The surface this binder covers on PMP27, a peroxisomal membrane protein of Saccharomyces cerevisiae, is mostly helical, with nonpolar side chains set among charged ones and a loop alongside. The binder is a 63-residue minibinder with three helices. No experimental data enter here: the structures and the effects on binding are all computed predictions.

Target sequence: VCDTLVYHPSVTRFVKFLDGSAGREKVLRLLQYLARFLAVQNSSLLARQLQAQFTTVRKFLRFLKPLNHLQAAAKFYDNKLASDNVVRVCNVLKNIFFAAYLSLDQVNLLRILKVIPVTVLTGKKIPRWSNWCWLFGLLSGLAMDLRKIQTSHAQIAAFVKAKSQSQGDEHEDHKKVLGKAYQDRYTALRRLFWDAADSFIVLNNLGYLSSNEEYVALSGVVTSILGMQDMWKAT

Starting binder: SEREAAKAAFEQMLRQLQAMLPNGPDYVDDDDDPAAKYLAGQYSADDVRTMIRVTRRALRRLQ

Co-folded model of the target and the binder:
């Protein structure tokens, strides 16, 4: 029968993480930015070639992702019980812009595969429009992150006061609610940092920042690790 | 005022907690925030009901 190494819980969890195309795409994102960093640091042609191949494979893995974002936008729009209208609107906008971004990126894939010719439109305008869509999606996300931080901060303040006025069993139950509020704030702060780092990358892509390529690559590594951590915890 | 701010905070928490219950019709899958999905899974339905009870009690004490 199979040995205990193959069925070890960590191996099973890793297999589950990779079963989804999203998990494989996140691993390739990390590898892409690591290759970019190494290409700059070591002036390696091989690392530059690997960066290009990983980028192309990632575009393939995201083929139907615009549909996921359109569904998410519709769900947020239809969610009449949403707890916060600001968060709801930001989620709708974020998902619409990400759907546009990923759809335009499929045109970039077709150009790379030489299915369509390289023209001014396909070689310059569509990549620039794709980056603008990504930036607007990130701006919507940043607004949402700030709103979530504001909300969780207000909740922490209110429940700290309520806990100080509680006794006995009630005191322990207040700890649970307060713990959730603190975790919500941490999660929003972590996401704000993540979205800001991605914004740094896209601003460099658009030419509004002229940072050293190694810092852009390192930012991509950091955001990839953050994304993999979230997917690993959810697996 | 401080009272109105606390009331808004408690009402927002109540809405968030009600959305975490599995028989809510408006549960939203946040694919771009797996950390929120993980955190929701850390709480049992009993924990969520306890937090709802605490939040409702806090609202009543403000009124």
């Amino acid at each position: 029968v199979c040995d205990t190494l193959v069925y070890h819980p960590s191996v099973t969890r890793f297999v589950k993480f990779l079963d989804g195309s999203a998990g494989r795409e996140k691993v390739l994102r990390l590898l892409q930015y690591l290759a970019r960093f190494l290409a700059v640091q070591n002036s390696s042609l091989l690392a530059r070639q690997l960066q290009a191949q990983f980028t192309t494979v990632r575009k393939f893995l995201r083929f139907l992702k615009p549909l996921n974002h359109l569904q998410a936008a519709a769900k947020f729009y239809d969610n009449k019980l949403a707890s916060d209208n600001v968060v709801r609107v930001c989620n709708v906008l974020k998902n619409i812009f990400f759907a546009a971004y990923l759809s335009l990126d499929q045109v970039n894939l077709l150009r790379i595969l030489k299915v369509i010719p390289v023209t001014v439109l396909t070689g310059k305008k569509i990549p620039r429009w794709s980056n603008w869509c990504w930036l607007f999606g990130l701006l919507s996300g940043l607004a949402m992150d700030l709103r979530k931080i504001q909300t969780s901060h207000a909740q922490i303040a209110a429940f700290v006061k309520a806990k100080s006025q509680s006794q006995g069993d009630e005191h322990e139950d207040h700890k649970k609610v307060l713990g959730k509020a603190y975790q919500d704030r941490y999660t929003a702060l972590r996401r704000l940092f993540w979205d800001a780092a991605d914004s740094f990358i896209v601003l460099n892509n658009l030419g509004y920042l002229s940072s050293n390529e190694e810092y852009v690559a390192l930012s991509g590594v950091v955001t990839s690790i953050l994304g993999m951590q979230d997917m690993w915890k959810a697996t | 005022s401080e009272r109105e701010a606390a009331k808004a905070a408690f009402e927002q928490m109540l809405r968030q907690l009600q959305a975490m219950l599995p028989n809510g019709p408006d549960y939203v899958d946040d694919d771009d925030d797996p950390a929120a999905k993980y955190l929701a899974g850390q709480y049992s339905a009993d924990d969520v009901r306890t937090m709802i009870r605490v939040t409702r009690r806090a609202l009543r004490r403000l009124q």

Each mutant is made from the running best, initially the starting binder, and compared with it. Swapped residues always belong to the binder, and the partners they touch belong to the target.

Q: Arg15 in helix 1 rests against the target's Ser83 and hydrogen-bonds to its backbone. What does R15H do?

A: Predicted binding is reduced. His15 lies along Leu81, Ala82 and Ser83, and its hydrogen bond goes to the Leu81 backbone. New polar contacts appear elsewhere, so the contacts do not readily explain the loss.

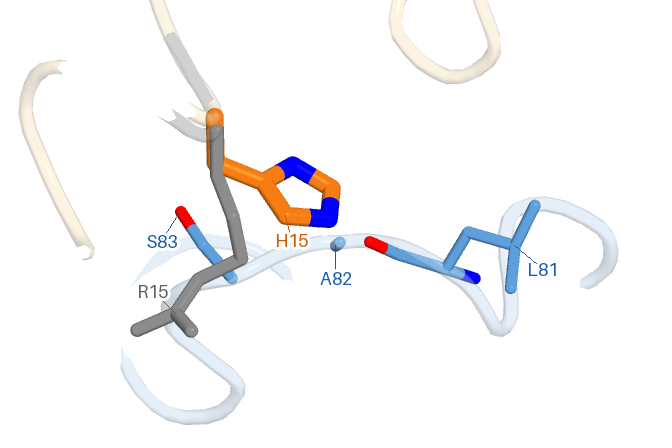
R15H, with the old side chain in gray, the new one in orange, and target Leu81, Ala82 and Ser83 in blue. Each close-up shows one of several predicted models, with close polar atoms joined by dashes; the text counts only contacts that most of the models share.

Q: R15Y replaces the same Ser83-binding arginine, while M51E replaces a helix 3 methionine nestled against Lys176, Val177 and Lys180. How does the pair fare?

A: It comes out far behind in the prediction, with no reliable placement on the target. Burying a charge beside Val177 may be costly, but neither swap is tested alone.

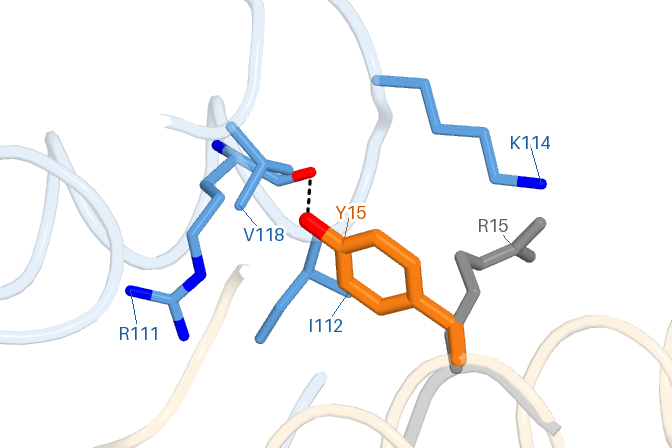
R15Y, with the old binder overlaid on the new pose, near target Arg111, Ile112, Lys114 and Val118.

Q: Met13 in helix 1 reaches Gln155, Phe159, Val177, Lys180 and Ala181. What follows from M13L?

A: Predicted binding is essentially unchanged, and Met13 stays. Leu13 keeps only Gln155 and Phe159, while the binder's loop gains hydrogen bonds to target Asn79 and Ser83. A shorter nonpolar side chain seems adequate.

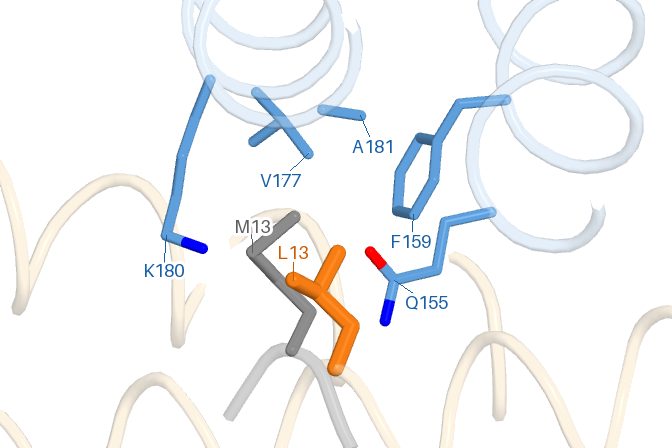
M13L among target Gln155, Phe159, Val177, Lys180 and Ala181.

Q: M13F puts a ring into that same site, and P34A replaces a helix 2 proline touching Asp230 and Met231. What is the result?

A: This mutant is predicted to bind more weakly. Both new residues keep the old partners, but binder Glu2 loses its salt bridge to Lys161 and binder Gln12 its hydrogen bond to Ser83. The ring may nudge helix 1, though losing the proline could also matter.

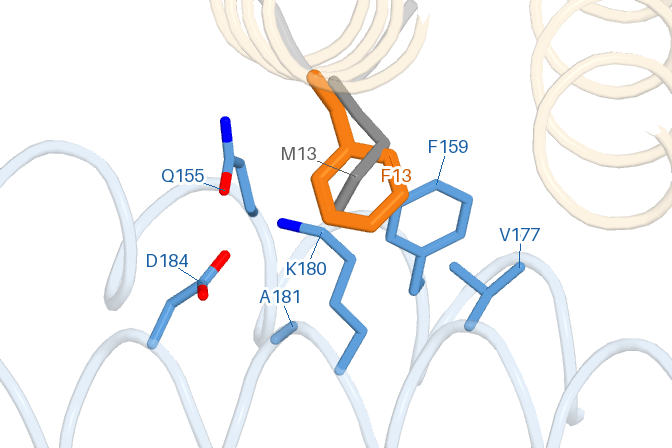
M13F with target Gln155, Phe159, Val177, Lys180, Ala181 and Asp184.

Q: Loop residue Asp32 has no lasting partner, and Leu39 in helix 2 leans on Gln183. What happens with D32E and L39H?

A: The pair probably comes out behind in the prediction. The binder shifts, and Glu32 forms a salt bridge with target Lys26 and a backbone hydrogen bond to Lys65, but also nears the like charge of target Glu25. His39 only grazes Lys233. The new placement may cost more than it offers.

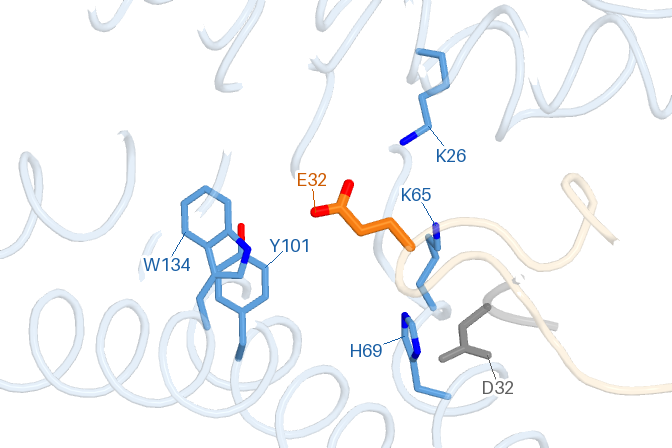
D32E, with the old binder overlaid on the new pose, near target Lys26, Lys65 and His69.

Q: P34E changes the proline beside Asp230 and Met231, and M51Q the methionine against Lys176, Val177 and Lys180. Where does this mutant land?

A: Predicted binding is greatly reduced, and no trustworthy bound arrangement emerges. Both mutants with a polar residue at 51 share this fate, suggesting a need for nonpolar contact there, although each carries another swap.

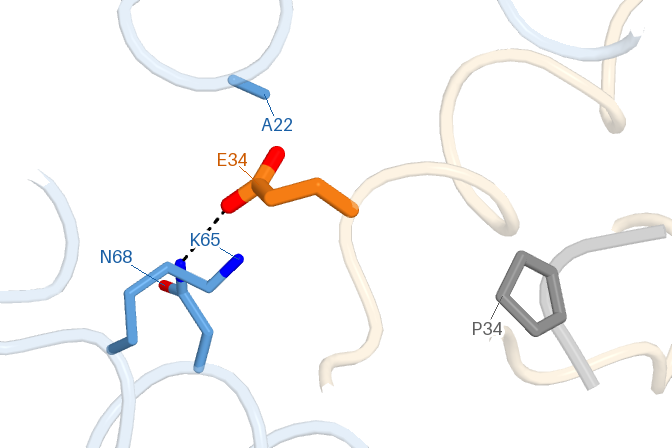
P34E, with the old binder overlaid on the new pose, near target Ala22, Lys65 and Asn68.

Q: Gln12 in helix 1 touches Ser83 and Thr151 and hydrogen-bonds to the Ser83 backbone, while loop residue Asp33 has no regular contact. What do Q12K and D33Q do?

A: They are predicted to destabilize the complex. Lys12 gains a salt bridge with Asp84, and Gln33 stays unengaged. However, binder Glu2 loses its salt bridge to Lys161 and binder Gln16 its hydrogen bond to Gln155, which may outweigh the gain.

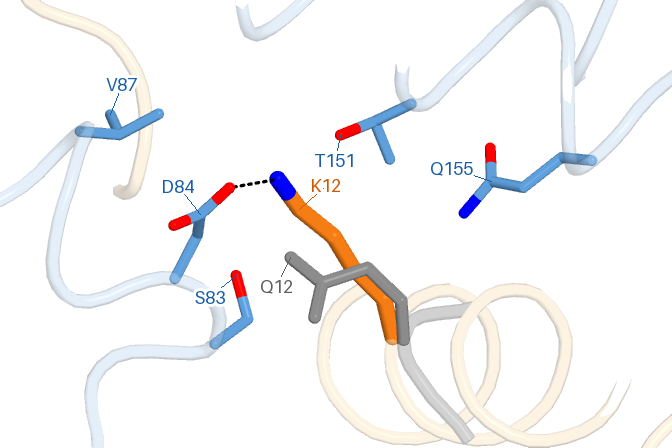
Q12K beside target Ser83, Asp84, Thr151 and Gln155.

Q: Ala6 in helix 1 just brushes Ala158. What is the effect of A6Y?

A: Predicted binding is slightly improved, making this the running best. Tyr6 lies against Ala158 and Lys161, and its ring likely covers surface that a methyl group cannot reach.

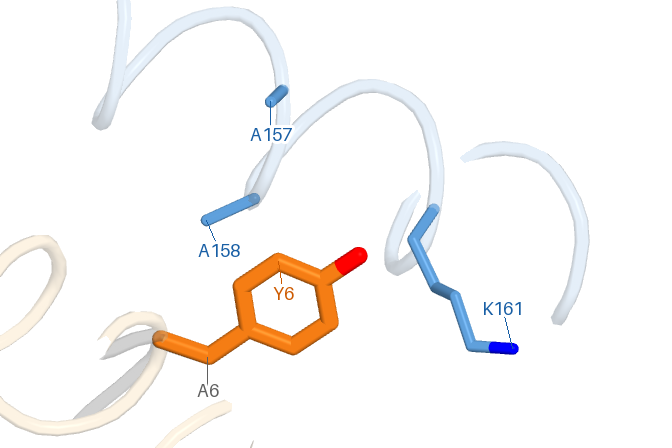
A6Y beside target Ala157, Ala158 and Lys161.

Q: Gln12 now sits against Asp84 and Thr151, and Asp32 still lacks a stable partner. How do Q12D and D32T fare?

A: The mutant is predicted to bind more tightly, and both swaps are carried forward. Asp12 hydrogen-bonds to Gln155, though it sits near the like charge of Asp84. Thr32 meets Asn68 and His69. An uncharged residue may let the loop settle onto the target, but this pair alone cannot assign the credit.

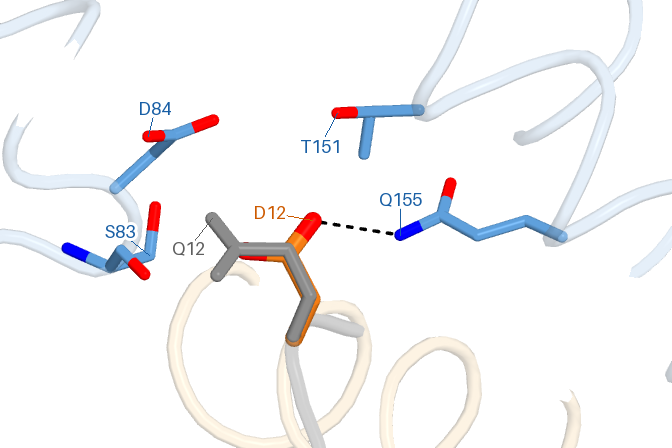
Q12D with target Ser83, Asp84, Thr151 and Gln155.

Q: Loop residue Asp26 skims Asn79, and Ala35 in helix 2 touches Asp230. What comes of D26G with A35L?

A: The pair comes out slightly ahead in the prediction and joins the running best. The Gly26 backbone hydrogen-bonds to Asn79, and Leu35 stays on Asp230. Binder Asp30 gains a salt bridge with Lys75, and binder Arg15 and Ala19 reach Ala82. Glycine's flexibility may help the loop fit, or leucine may contribute through its larger surface.

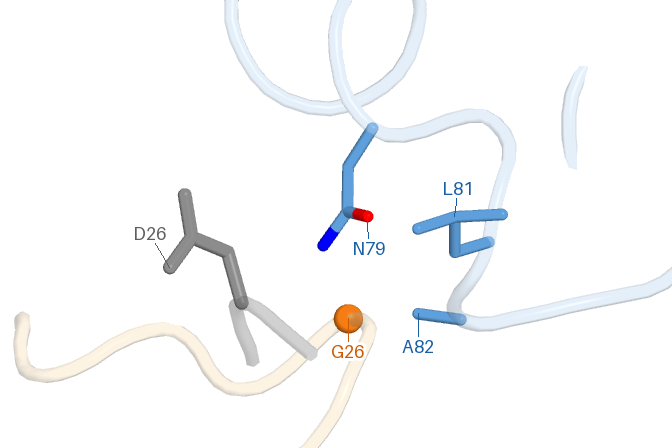
D26G near target Asn79, Leu81 and Ala82.

Q: Gln16 in helix 1 now hydrogen-bonds to Lys180, and Thr50 in helix 3 contacts Asp173. What about Q16H with T50R?

A: Predicted affinity stays about level, so neither is kept. His16 hydrogen-bonds to Lys180 and Asp184. Arg50 makes a salt bridge with Asp173 but approaches the positive Lys176, so attraction and repulsion may cancel.

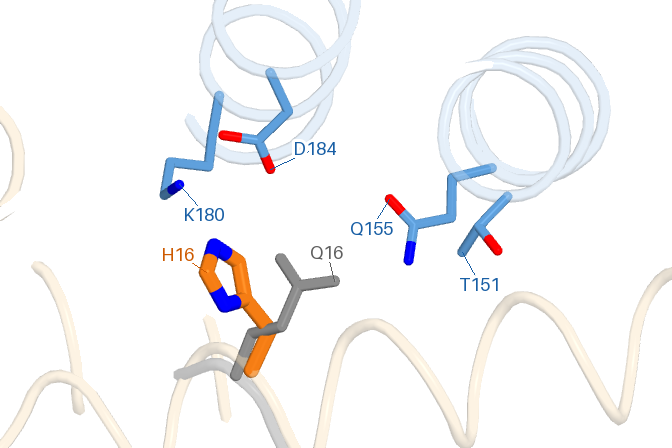
Q16H among target Thr151, Gln155, Lys180 and Asp184.

Q: Leu39 lightly touches Gln183 and Thr187, while Val54 in helix 3 rests on Asp173, His174 and Val177. What do L39Y and V54H bring?

A: Predicted binding is about unchanged, and the running best stands. Tyr39 hydrogen-bonds to Lys233. His54 keeps valine's partners, adds Phe159 and Glu170, and hydrogen-bonds to His174. These bonds may merely repay the cost of taking polar groups out of water.

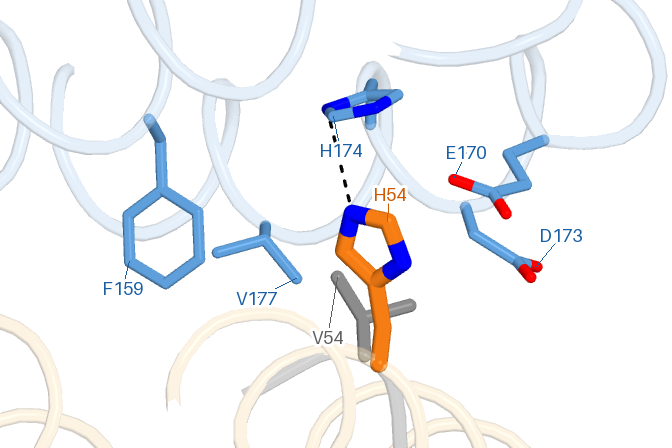
V54H with target Phe159, Glu170, Asp173, His174 and Val177.

Q: Ala9 in helix 1 fits against Ala154 and Gln155, and the Gly26 backbone bonds to Asn79. How does A9L with G26S compare?

A: The prediction is roughly a tie, and neither swap is retained. Leu9 keeps both partners and adds a backbone hydrogen bond to Gln155, while Ser26 has no persistent contact. A gain at one site might offset a loss at the other.

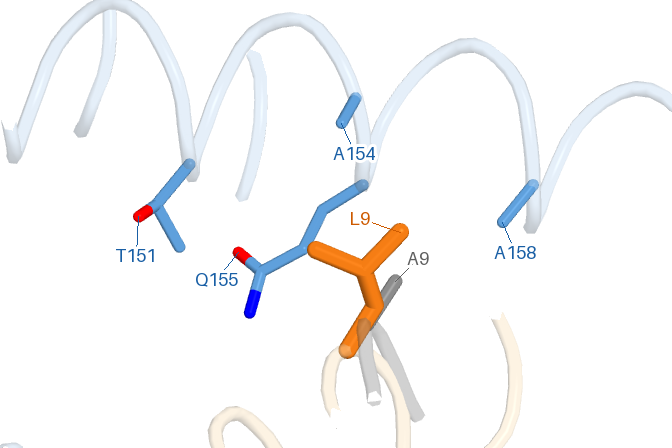
A9L beside target Thr151, Ala154, Gln155 and Ala158.

Q: Loop residue Asn23 makes no consistent contact with the target. What does N23G do?

A: It leaves predicted binding about the same and is not kept. Binder Tyr43 gains a hydrogen bond to Gln183, but Gly23 also stays off the target, which likely explains the indifference.

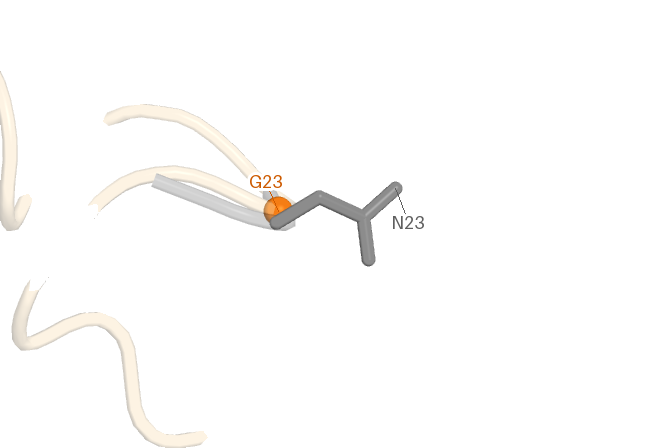
N23G, with no target residue near enough to be drawn.

Q: Asp30 in the loop forms a salt bridge with Lys75, and Val54 touches Asp173, His174 and Val177. What follows from D30Q and V54N?

A: Expected affinity hardly moves, so the running best remains. Gln30 gives up the salt bridge, while Asn54 keeps valine's neighbors and hydrogen-bonds to His174. Either the bridge is dispensable or new contacts compensate.

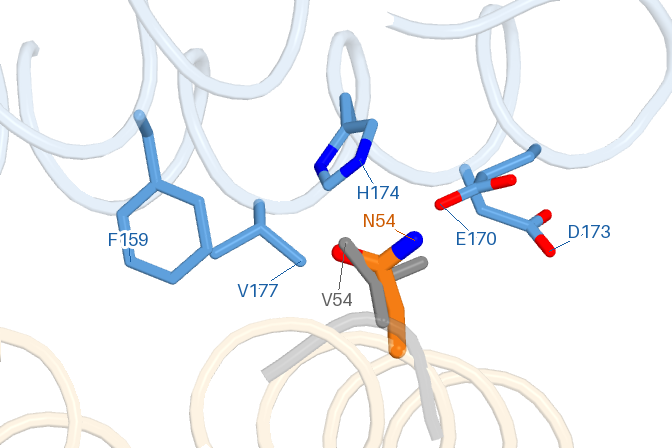
V54N among target Phe159, Glu170, Asp173, His174 and Val177.

Q: In the running best, Thr32 lies against Ala72, Lys75 and Phe76. What is the effect of T32E?

A: This swap is expected to reduce affinity. Glu32 leaves that patch for a salt bridge with Lys65 and a hydrogen bond to Asn68, and binder Asp30 loses its bridge to Lys75. As a lone swap, it suggests that compact, neutral threonine seats the loop better than a long acid does.

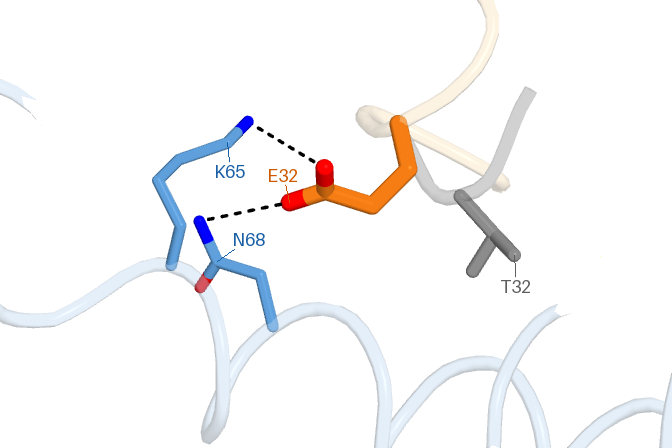
T32E, with the old binder overlaid on the new pose, near target Lys65 and Asn68.

Q: Asp12 touches Thr151 close to the negative Asp84, and Asp30 pairs with Lys75. How do D12K and D30I fare?

A: The mutant is predicted to bind far more weakly. Lys12 forms a salt bridge with Asp84, but Ile30 finds no partner, and helix 1 loses contacts with target Leu81, Ala82 and Ala154. Since the mutant with Gln30 tolerates losing the Lys75 bridge, suspicion falls on Lys12, though isoleucine may carry its own cost.

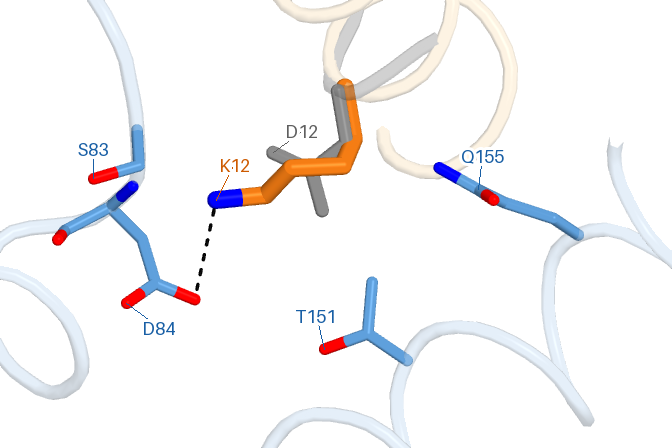
D12K beside target Ser83, Asp84, Thr151 and Gln155.

Q: T32D replaces the threonine on Ala72, Lys75 and Phe76, and K37R changes a helix 2 lysine with no settled partner. What is the result?

A: Predicted binding is reduced. Asp32 makes a salt bridge with Lys75 but no longer rests on Ala72 or Phe76, and Arg37 stays unengaged. Lost nonpolar contact at 32 is the likelier cause, in line with T32E.

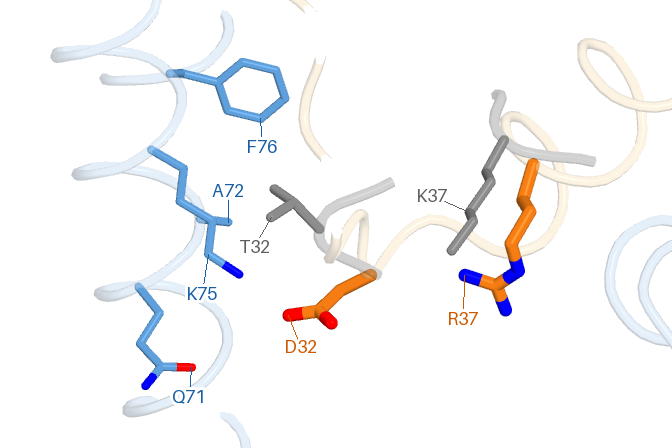
T32D and K37R, with target Gln71, Ala72, Lys75 and Phe76.

The best design overall carries A6Y, Q12D, D26G, D32T and A35L. It comes out far ahead of the start in the prediction, with a confidently modelled interface.

Final binder: SEREAYKAAFEDMLRQLQAMLPNGPGYVDDDTDPLAKYLAGQYSADDVRTMIRVTRRALRRLQ

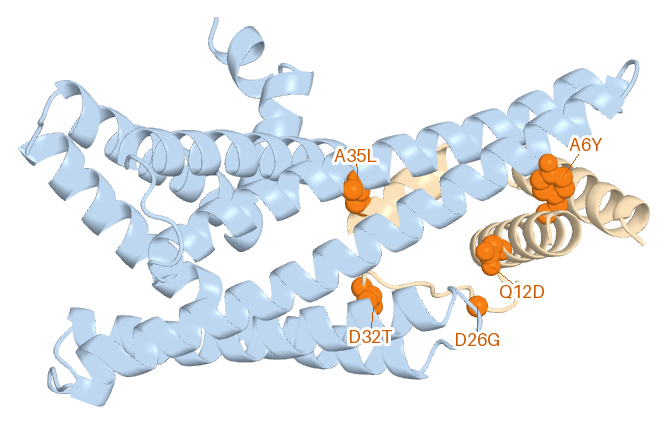
The whole final complex, with the target pale blue, the binder pale orange, and side chains that differ from the start as orange spheres.

For this target, the predictions favor a nonpolar center, with binder Phe10, Met13, Leu17, Met20 and Met51 covering the area around target Phe159, Val177 and Lys180. Leucine also serves at 13, and tyrosine at 6 modestly extends the covered surface. Around this center, binder Asp47 pairs with target Lys176, and binder Arg57 and Arg61 with target Glu170. Against the target's loop, arginine is preferred to histidine at binder position 15. In the binder's own loop, the predictions favor threonine at 32 against target Ala72, Lys75 and Phe76. Binder Asp12, Gly26 and Leu35 belong to the favored combination, though none is tested alone.

The predictions argue against acids at 32 and, on the evidence of paired swaps, against polar residues at 51 and lysine at 12. Added salt bridges and hydrogen bonds often bring no predicted gain on this surface, so they are a poor reason to give up a close nonpolar fit.